# Fitting a nanobody to the strands of a transglutaminase-like domain

A surface built from β-strands poses a mixed chemical problem. Its exposed backbone needs hydrogen-bond partners, while oily and charged side chains sit close together, so a binder must cover the former without burying the latter unpaired. That was the problem on our target, a bacterial transglutaminase-like N-terminal domain-containing protein from Alphaproteobacteria. Every structure and binding outcome here came from computation, not measurement.

The target sequence: MPSVTITHATVYHYRTEVSLGPHRLMVRPRETRDLILTSFDLEISPKARIDWSHDVAGNAVATAQFDTNTTTLSIRSCARVELRAPVWPVFPIAAAAASYPFV

The starting nanobody: QVQLAETGGGLVQPGGARTLSCAASESLDNMAYGGWYRQAPGKPRELVAEILSNGNTLYGDSLKGRFTISRDNAANTVNLQMNNLAPEDTALYYCNAFRRSGIKLKLYWGQGTQVTVSS

Predicted complex (target, then binder):
């Protein structure tokens, strides 16, 4: 039963201050039930409120909500998972920006 | 540091019921997500149930209808009600939770409580 450490870092820089839309972070993919998340650390800057949900596939999704305008967005994560069977894991690191000031 | 403590395990007869309780060392208002997992001897750990801060729940594929997860903010616990227990439900049951602190989100695990279903 292999144990895997996965790290991710994404930094966005904006030319002007922007209003950030919700950012969806998939924390636990359901379709890989042989996968157990054993540790998880996430840093999001600027400070965000975290709303939890399940998507239609049953994944646990953390949605970051921002109350401030910013010129930078930083998302850093470190996850440790146990894999019980050889599967093709799908890990969450799709950030979805809902709005940017272009006009 | 957050500590999670499971209680409510023990020996139970087939068809019986059991409530497991996961107590957090700090207010559940800081705990955005929690769940119960189990591991039977010789089997992989599996999701039993999870509950989000908004109250939405998700259950493991074969467990829906017999098990109910809930939050009790007054007692500062996340509880798992297990009904109609069978020998295949024998396992070490763990709780976990995510805690938000400022810009950080971190997963914490309890130590586990044993549930044994036998006549």
């Amino acid at each position: 039963m292999p144990s895997v450490t996965i790290t991710h870092a994404t930094v966005y820089h904006y030319r002007t201050e922007v209003s950030l839309g919700p950012h969806r972070l998939m924390v636990r993919p359901r379709e890989t039930r042989d996968l157990i998340l054993t540790s998880f650390d996430l840093e999001i800057s600027p400070k965000a409120r975290i709303d939890w949900s399940h998507d239609v596939a049953g994944n646990a999704v953390a949605t970051a909500q921002f109350d401030t305008n910013t010129t930078t967005l930083s998302i850093r994560s470190c996850a440790r998972v146990e894999l019980r069977a050889p599967v093709w894991p799908v890990f969450p690191i799709a950030a979805a920006a809902a709005s940017y000031p272009f006009v | 540091q957050v500590q999670l403590a499971e209680t409510g395990g023990g020996l139970v007869q087939p068809g019986g019921a059991r409530t497991l309780s996961c107590a957090a060392s700090e207010s559940l208002d800081n705990m955005a997500y929690g769940g119960w997992y189990r591991q039977a001897p010789g089997k992989p750990r599996e999701l039993v149930a999870e509950i989000l801060s908004n109250g939405n729940t998700l259950y493991g594929d074969s467990l829906k209808g017999r098990f109910t997860i809930s939050r009790d903010n007054a007692a500062n616990t996340v509880n798992l009600q297990m009904n109609n227990l069978a020998p295949e439900d024998t396992a070490l049951y763990y709780c976990n939770a995510f805690r938000r602190s400022g810009i950080k989100l971190k997963l914490y695990w309890g130590q586990g409580t044993q549930v044994t279903v036998s006549s």

Residues were numbered sequentially along each chain, not by an antibody scheme.

At the start, the binder's CDR3 ran alongside a target strand, with Ile103, Leu105 and Leu107 making backbone hydrogen bonds to target Ile44, Leu42 and Phe40. Side chains from all three CDRs gathered around target Trp52, and binder Glu50 formed a salt bridge with target Arg28. Each variant was made from, and compared with, the best design so far: the incumbent.

## Around target Trp52

We began in CDR1 with p.Ala32Leu, and predicted affinity fell sharply. Alanine had rested against target Trp52 and made a backbone hydrogen bond to it. With leucine, the complex could not be modelled reliably, so no new contacts could explain the loss.

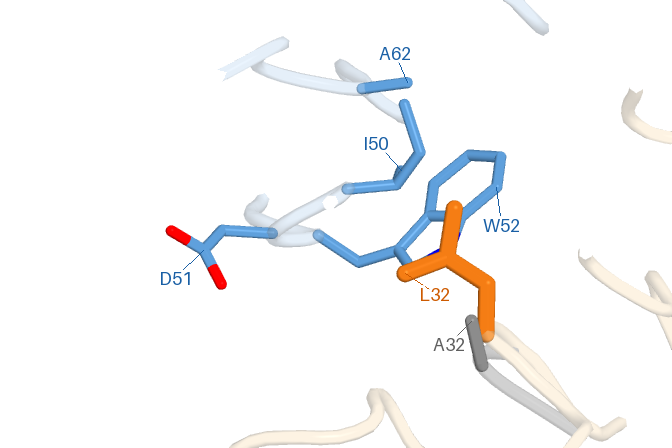
The p.Ala32Leu variant laid onto the incumbent's pose, with the old side chain gray, the new one orange, and target Ile50, Asp51, Trp52 and Ala62 blue. Throughout, dashed lines are the polar contacts of just the one model drawn; the text follows the consensus of the predictions, so the two can differ.

At the same position, p.Ala32Tyr left predicted affinity about level. Tyrosine touched target Ile50 as well as Trp52, but the backbone hydrogen bond went, along with some packing elsewhere. Gains and losses may have cancelled, and size alone evidently did not explain the leucine result. Alanine stayed.

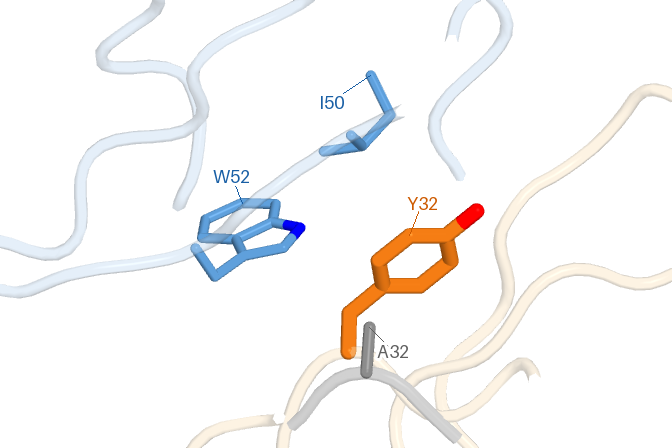
The p.Ala32Tyr swap beside target Ile50 and Trp52.

In CDR3, p.Phe98Ser made a far poorer predicted binder. The phenyl ring had lain against target Val27, Phe40 and Trp52. Serine gave no dependable pose; presumably a small hydroxyl-bearing side chain could not cover that hydrophobic patch.

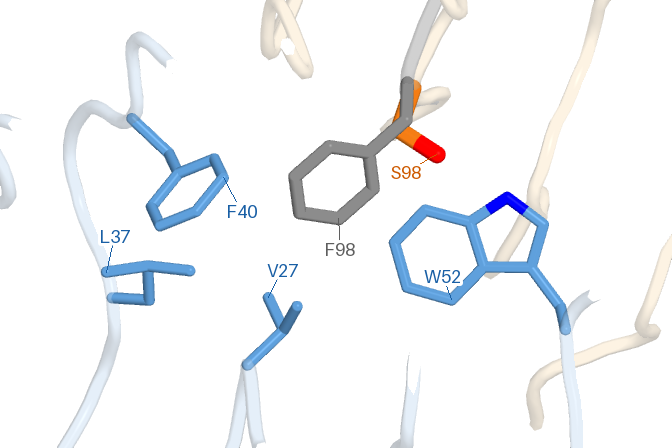
The p.Phe98Ser variant laid onto the incumbent's pose, with target Val27, Leu37, Phe40 and Trp52.

The next variant combined p.Tyr33Asp in CDR1 with p.Leu52Phe in CDR2, and predicted affinity fell. Aspartate kept tyrosine's contact with target Trp52 but not Ala60. Phenylalanine met target Trp52, Ser53 and His54, just as leucine had, while binder Glu50 lost its hold on His54. Either swap, or both, could have been responsible.

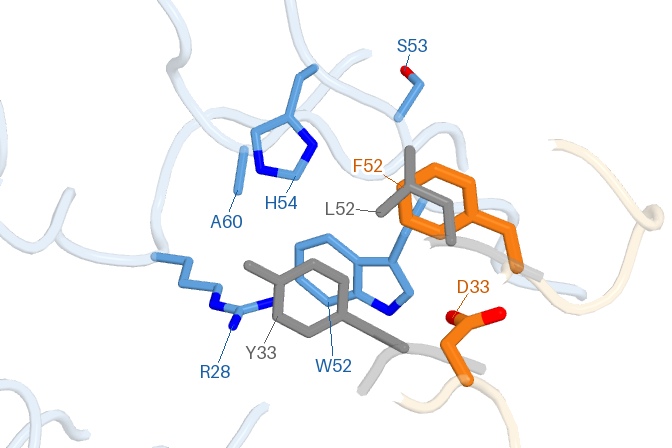
The p.Tyr33Asp and p.Leu52Phe swaps among target Arg28, Trp52, Ser53, His54 and Ala60.

With p.Phe98Asn, predicted affinity dropped steeply. Again the ring's contacts with target Val27, Phe40 and Trp52 gave way to an uncertain pose. Asparagine is larger than serine but still polar, which strengthened the inference that this patch needed a nonpolar partner.

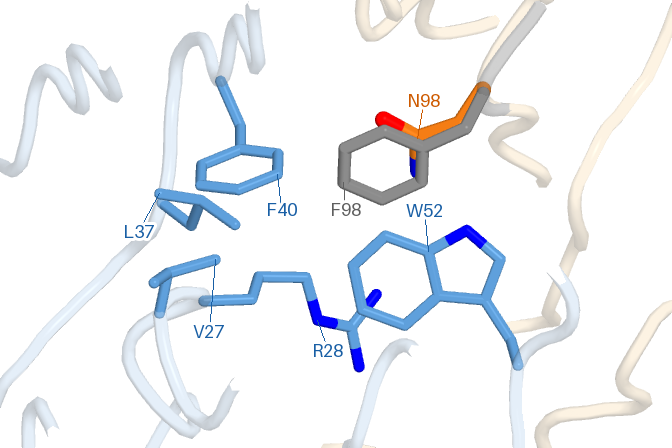
The p.Phe98Asn swap with target Val27, Arg28, Leu37, Phe40 and Trp52.

## The paired strand and the neighbouring CDRs

Further along CDR3, p.Leu107Tyr gave a much poorer predicted binder. Leucine had nestled against target Leu37, Ser39 and Phe40 while its backbone paired with Phe40. The variant could not be placed with confidence. Perhaps the long, rigid ring did not fit where the two backbones met.

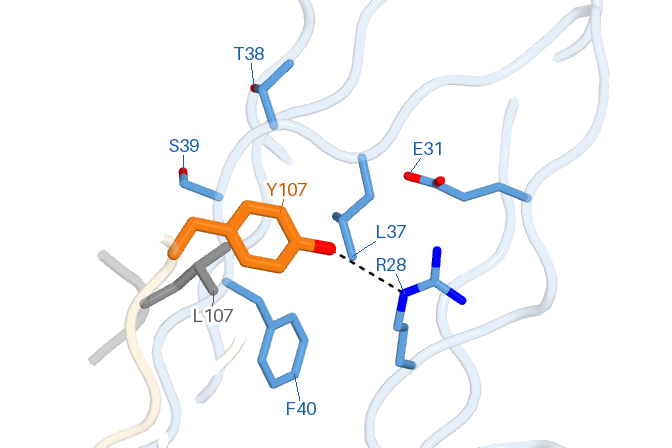
The p.Leu107Tyr swap near target Leu37, Thr38, Ser39 and Phe40.

Back in CDR1, p.Ala32Val lowered predicted affinity. Valine still touched target Trp52 but lacked alanine's backbone hydrogen bond, and binder Tyr33 left target Ala60. The tolerated tyrosine had lost both of those too, so they were not a sufficient explanation. Taken with leucine, valine suggested that branched aliphatic side chains suited this position badly.

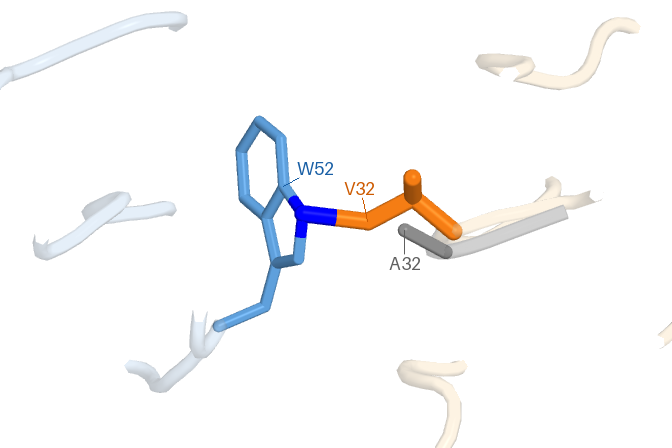
The p.Ala32Val swap against target Trp52.

Two CDR2 swaps, p.Ser53Leu and p.Thr57Phe, came together, and predicted affinity plunged. Binder Ser53 had only grazed target Trp52, as Thr57 had His54, and the variant had no trustworthy pose. Bulky hydrophobic groups may have crowded the rim of the interface, though the blame could not be divided between them.

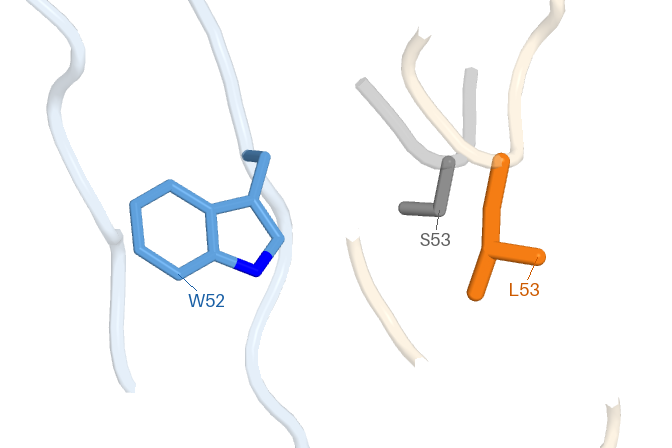
The binder's p.Ser53Leu swap beside target Trp52.

In CDR3, p.Leu105Tyr produced a better predicted binder, which became the incumbent. Tyrosine preserved leucine's backbone pairing with target Leu42 and its packing against Leu42 and Trp52. It also reached target Ile50 and hydrogen-bonded to Trp52. A ring tipped with a hydroxyl plausibly suited a hydrophobic surface with polar groups at its edge. Elsewhere a few packing contacts went, while the binder's framework Arg45 gained a salt bridge to target Glu31 and a hydrogen bond to the Leu37 backbone.

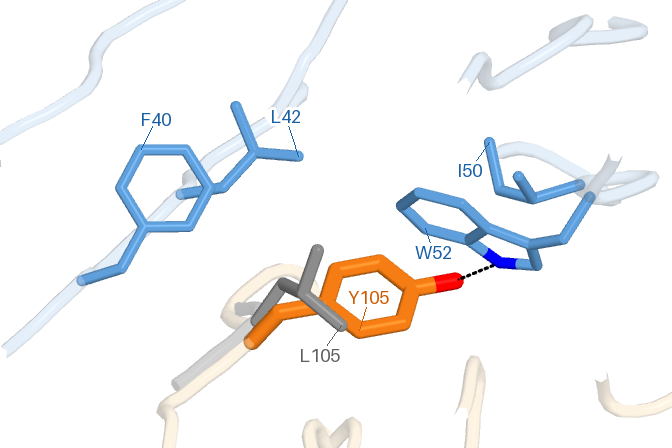
The p.Leu105Tyr swap among target Phe40, Leu42, Ile50 and Trp52.

## The charged rim and the aromatic centre

On that background, p.Ile103Val in CDR3 made little difference to predicted affinity, and isoleucine was retained. Both residues touched target Glu43 and Lys47 and paired with the Ile44 backbone, so isoleucine's extra carbon apparently contributed little.

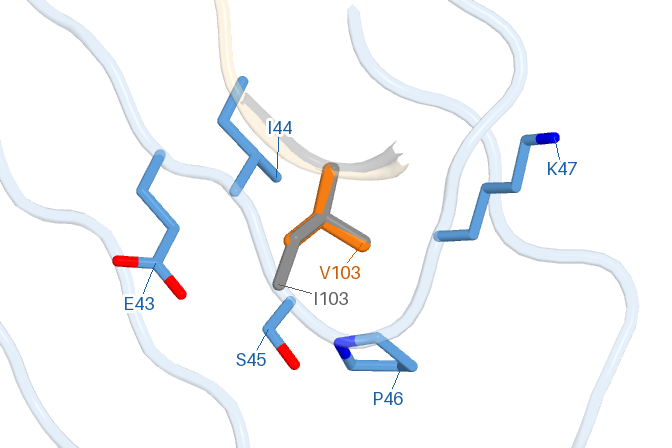
The p.Ile103Val swap alongside target Glu43 through Lys47.

The CDR1 swap p.Tyr33Arg sent predicted affinity far down. In the incumbent, tyrosine lay against target Arg28 and Ala60. Arginine would have replaced an aromatic face with a positive charge beside another positive charge. Repulsion was a reasonable guess, but there was no reliable pose to confirm it.

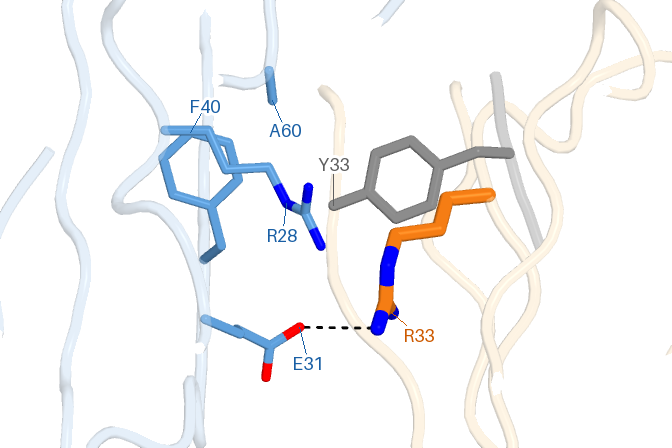
The p.Tyr33Arg swap with target Arg28, Glu31, Phe40 and Ala60.

The p.Phe98Leu variant was a poorer predicted binder. Leucine held on to target Phe40 and Trp52 but lost the contact phenylalanine now made with Leu42, and binder Arg45 let go of target Glu31 and Leu37. The penalty was milder than with serine or asparagine on the earlier incumbent, suggesting that hydrophobicity did part of the job and the ring's size or shape did the rest.

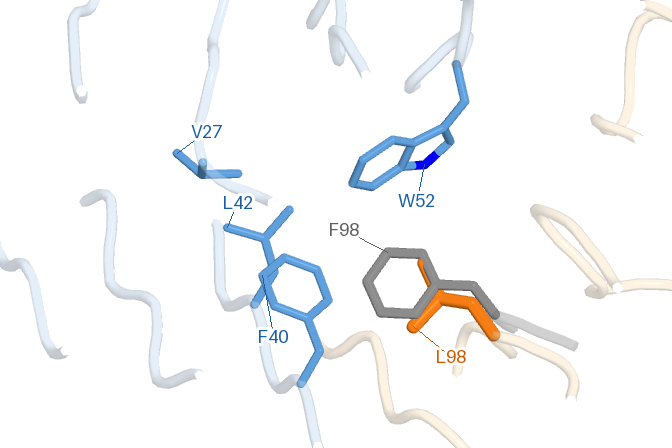
The p.Phe98Leu swap among target Val27, Phe40, Leu42 and Trp52.

With p.Arg100Gln, also in CDR3, predicted affinity rose. Arginine had pressed against target Lys47 while hydrogen-bonding to the Ala48 backbone. Glutamine kept that bond and dropped the lysine contact, probably relieving repulsion between like charges. Other contacts shifted both ways: binder Tyr37, for instance, gained a hydrogen bond to target Glu31 as Arg45 lost its salt bridge there. Gln100 joined Tyr105 in the incumbent.

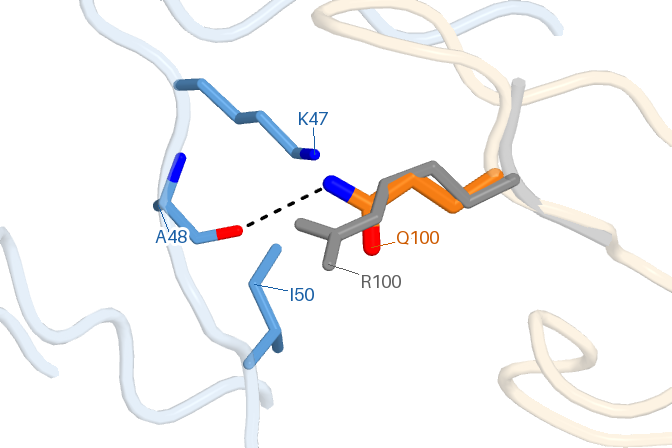
The p.Arg100Gln swap near target Lys47, Ala48 and Ile50.

## CDR2 and the CDR3 strand

Pairing p.Thr57Gln with p.Leu107Val yielded a far poorer predicted binder. Threonine had only brushed target His54, and glutamine found no lasting partner. Valine kept the backbone bond and packing with target Phe40 but no longer reached Leu37 or Ser39. That lost coverage seemed the likelier cause, although neither swap was tested alone.

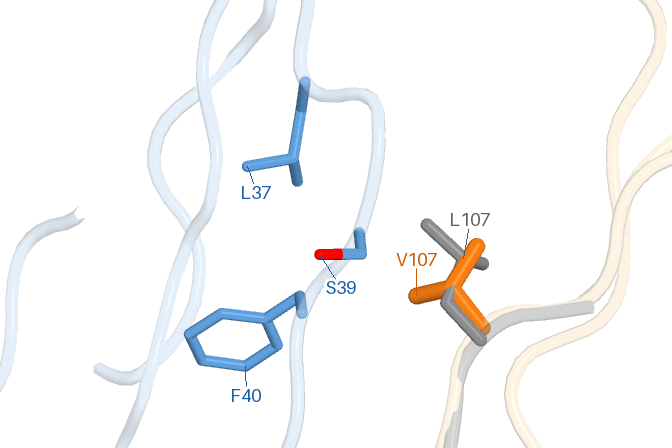
The p.Leu107Val swap beside target Leu37, Ser39 and Phe40.

Then p.Leu52Gly arrived with p.Ile103Pro, and predicted affinity rose. Binder Leu52 had lain across target Trp52, Ser53 and His54, whereas glycine scarcely reached Trp52. Proline, which has no backbone NH to donate, gave up isoleucine's bond to target Ile44 and its nearby packing, just skimming Glu43. Binder Gln100 and Tyr37 lost their hydrogen bonds too.

Those local changes did not explain the gain. The binder may have settled differently, since its Ala32 now touched target Ile50, Tyr33 hydrogen-bonded to target Arg28, and Arg45 recovered its salt bridge with target Glu31. Both swaps were carried forward, with neither credited separately.

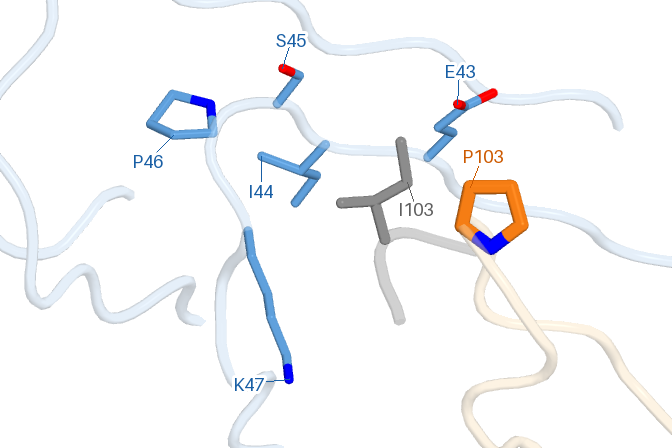
The p.Ile103Pro swap alongside target Glu43 through Lys47.

In CDR2, p.Ser53Ala cut predicted affinity sharply. Binder Ser53, once marginal, had by now acquired a hydrogen bond to target Asp51. Alanine, lacking the hydroxyl, made no steady contact. Binder Glu50 also lost its hydrogen bonds to target Trp52 and His54, and binder Asn56 its bond to the Trp52 backbone. One hydroxyl thus appeared to support a wider polar network, and serine stayed.

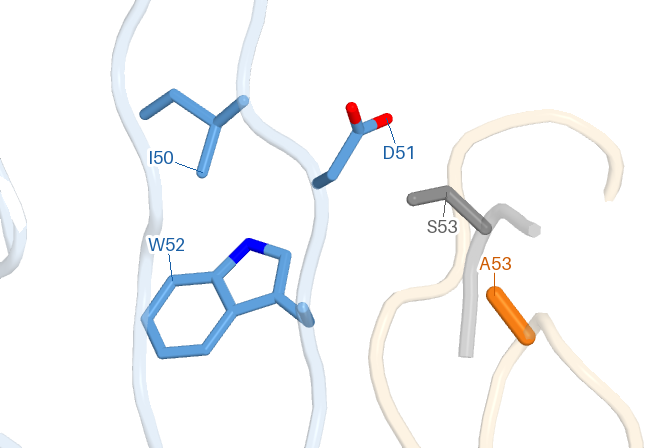
The binder's p.Ser53Ala swap near target Ile50, Asp51 and Trp52.

## The whole interface

The best design carried p.Leu52Gly, p.Arg100Gln, p.Ile103Pro and p.Leu105Tyr. It was a far better predicted binder than the starting nanobody, with a confidently modelled interface.

Its sequence: QVQLAETGGGLVQPGGARTLSCAASESLDNMAYGGWYRQAPGKPRELVAEIGSNGNTLYGDSLKGRFTISRDNAANTVNLQMNNLAPEDTALYYCNAFRQSGPKYKLYWGQGTQVTVSS

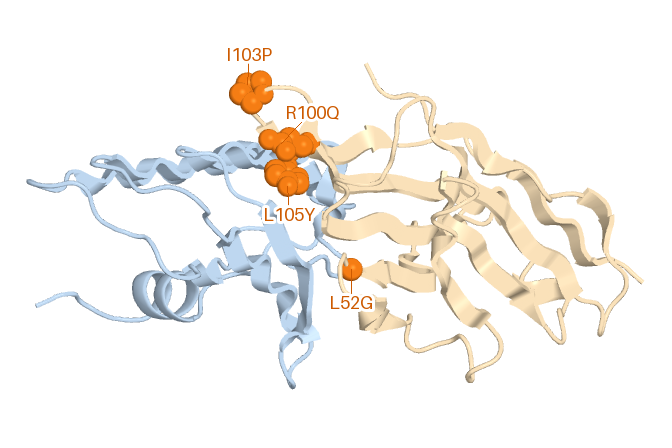
The final complex, with the target pale blue, the binder pale orange, and side chains that differ from the start as orange spheres.

So what did this target want? The predictions favored a CDR3 paired through binder positions 105 and 107 with the backbone of target Leu42 and Phe40. They preferred tyrosine at 105, reaching target Ile50; leucine at 107, covering target Leu37 and Phe40; and phenylalanine at 98, against target Phe40 and Trp52.

Around that core, the favored design offered polar partners: binder Tyr33 and Glu50 for target Arg28, binder Ser53 for target Asp51, binder Arg45 for target Glu31, and neutral Gln100 near target Lys47. Glycine at binder position 52 and proline at 103 were supported only as a pair.

On the binder, the predictions argued against arginine at 33 or 100, near the target's own positive charges, against leucine or valine at 32, against smaller or polar residues at 98, and against removing the hydroxyl at 53. At 107 they disfavored tyrosine and, less certainly, valine.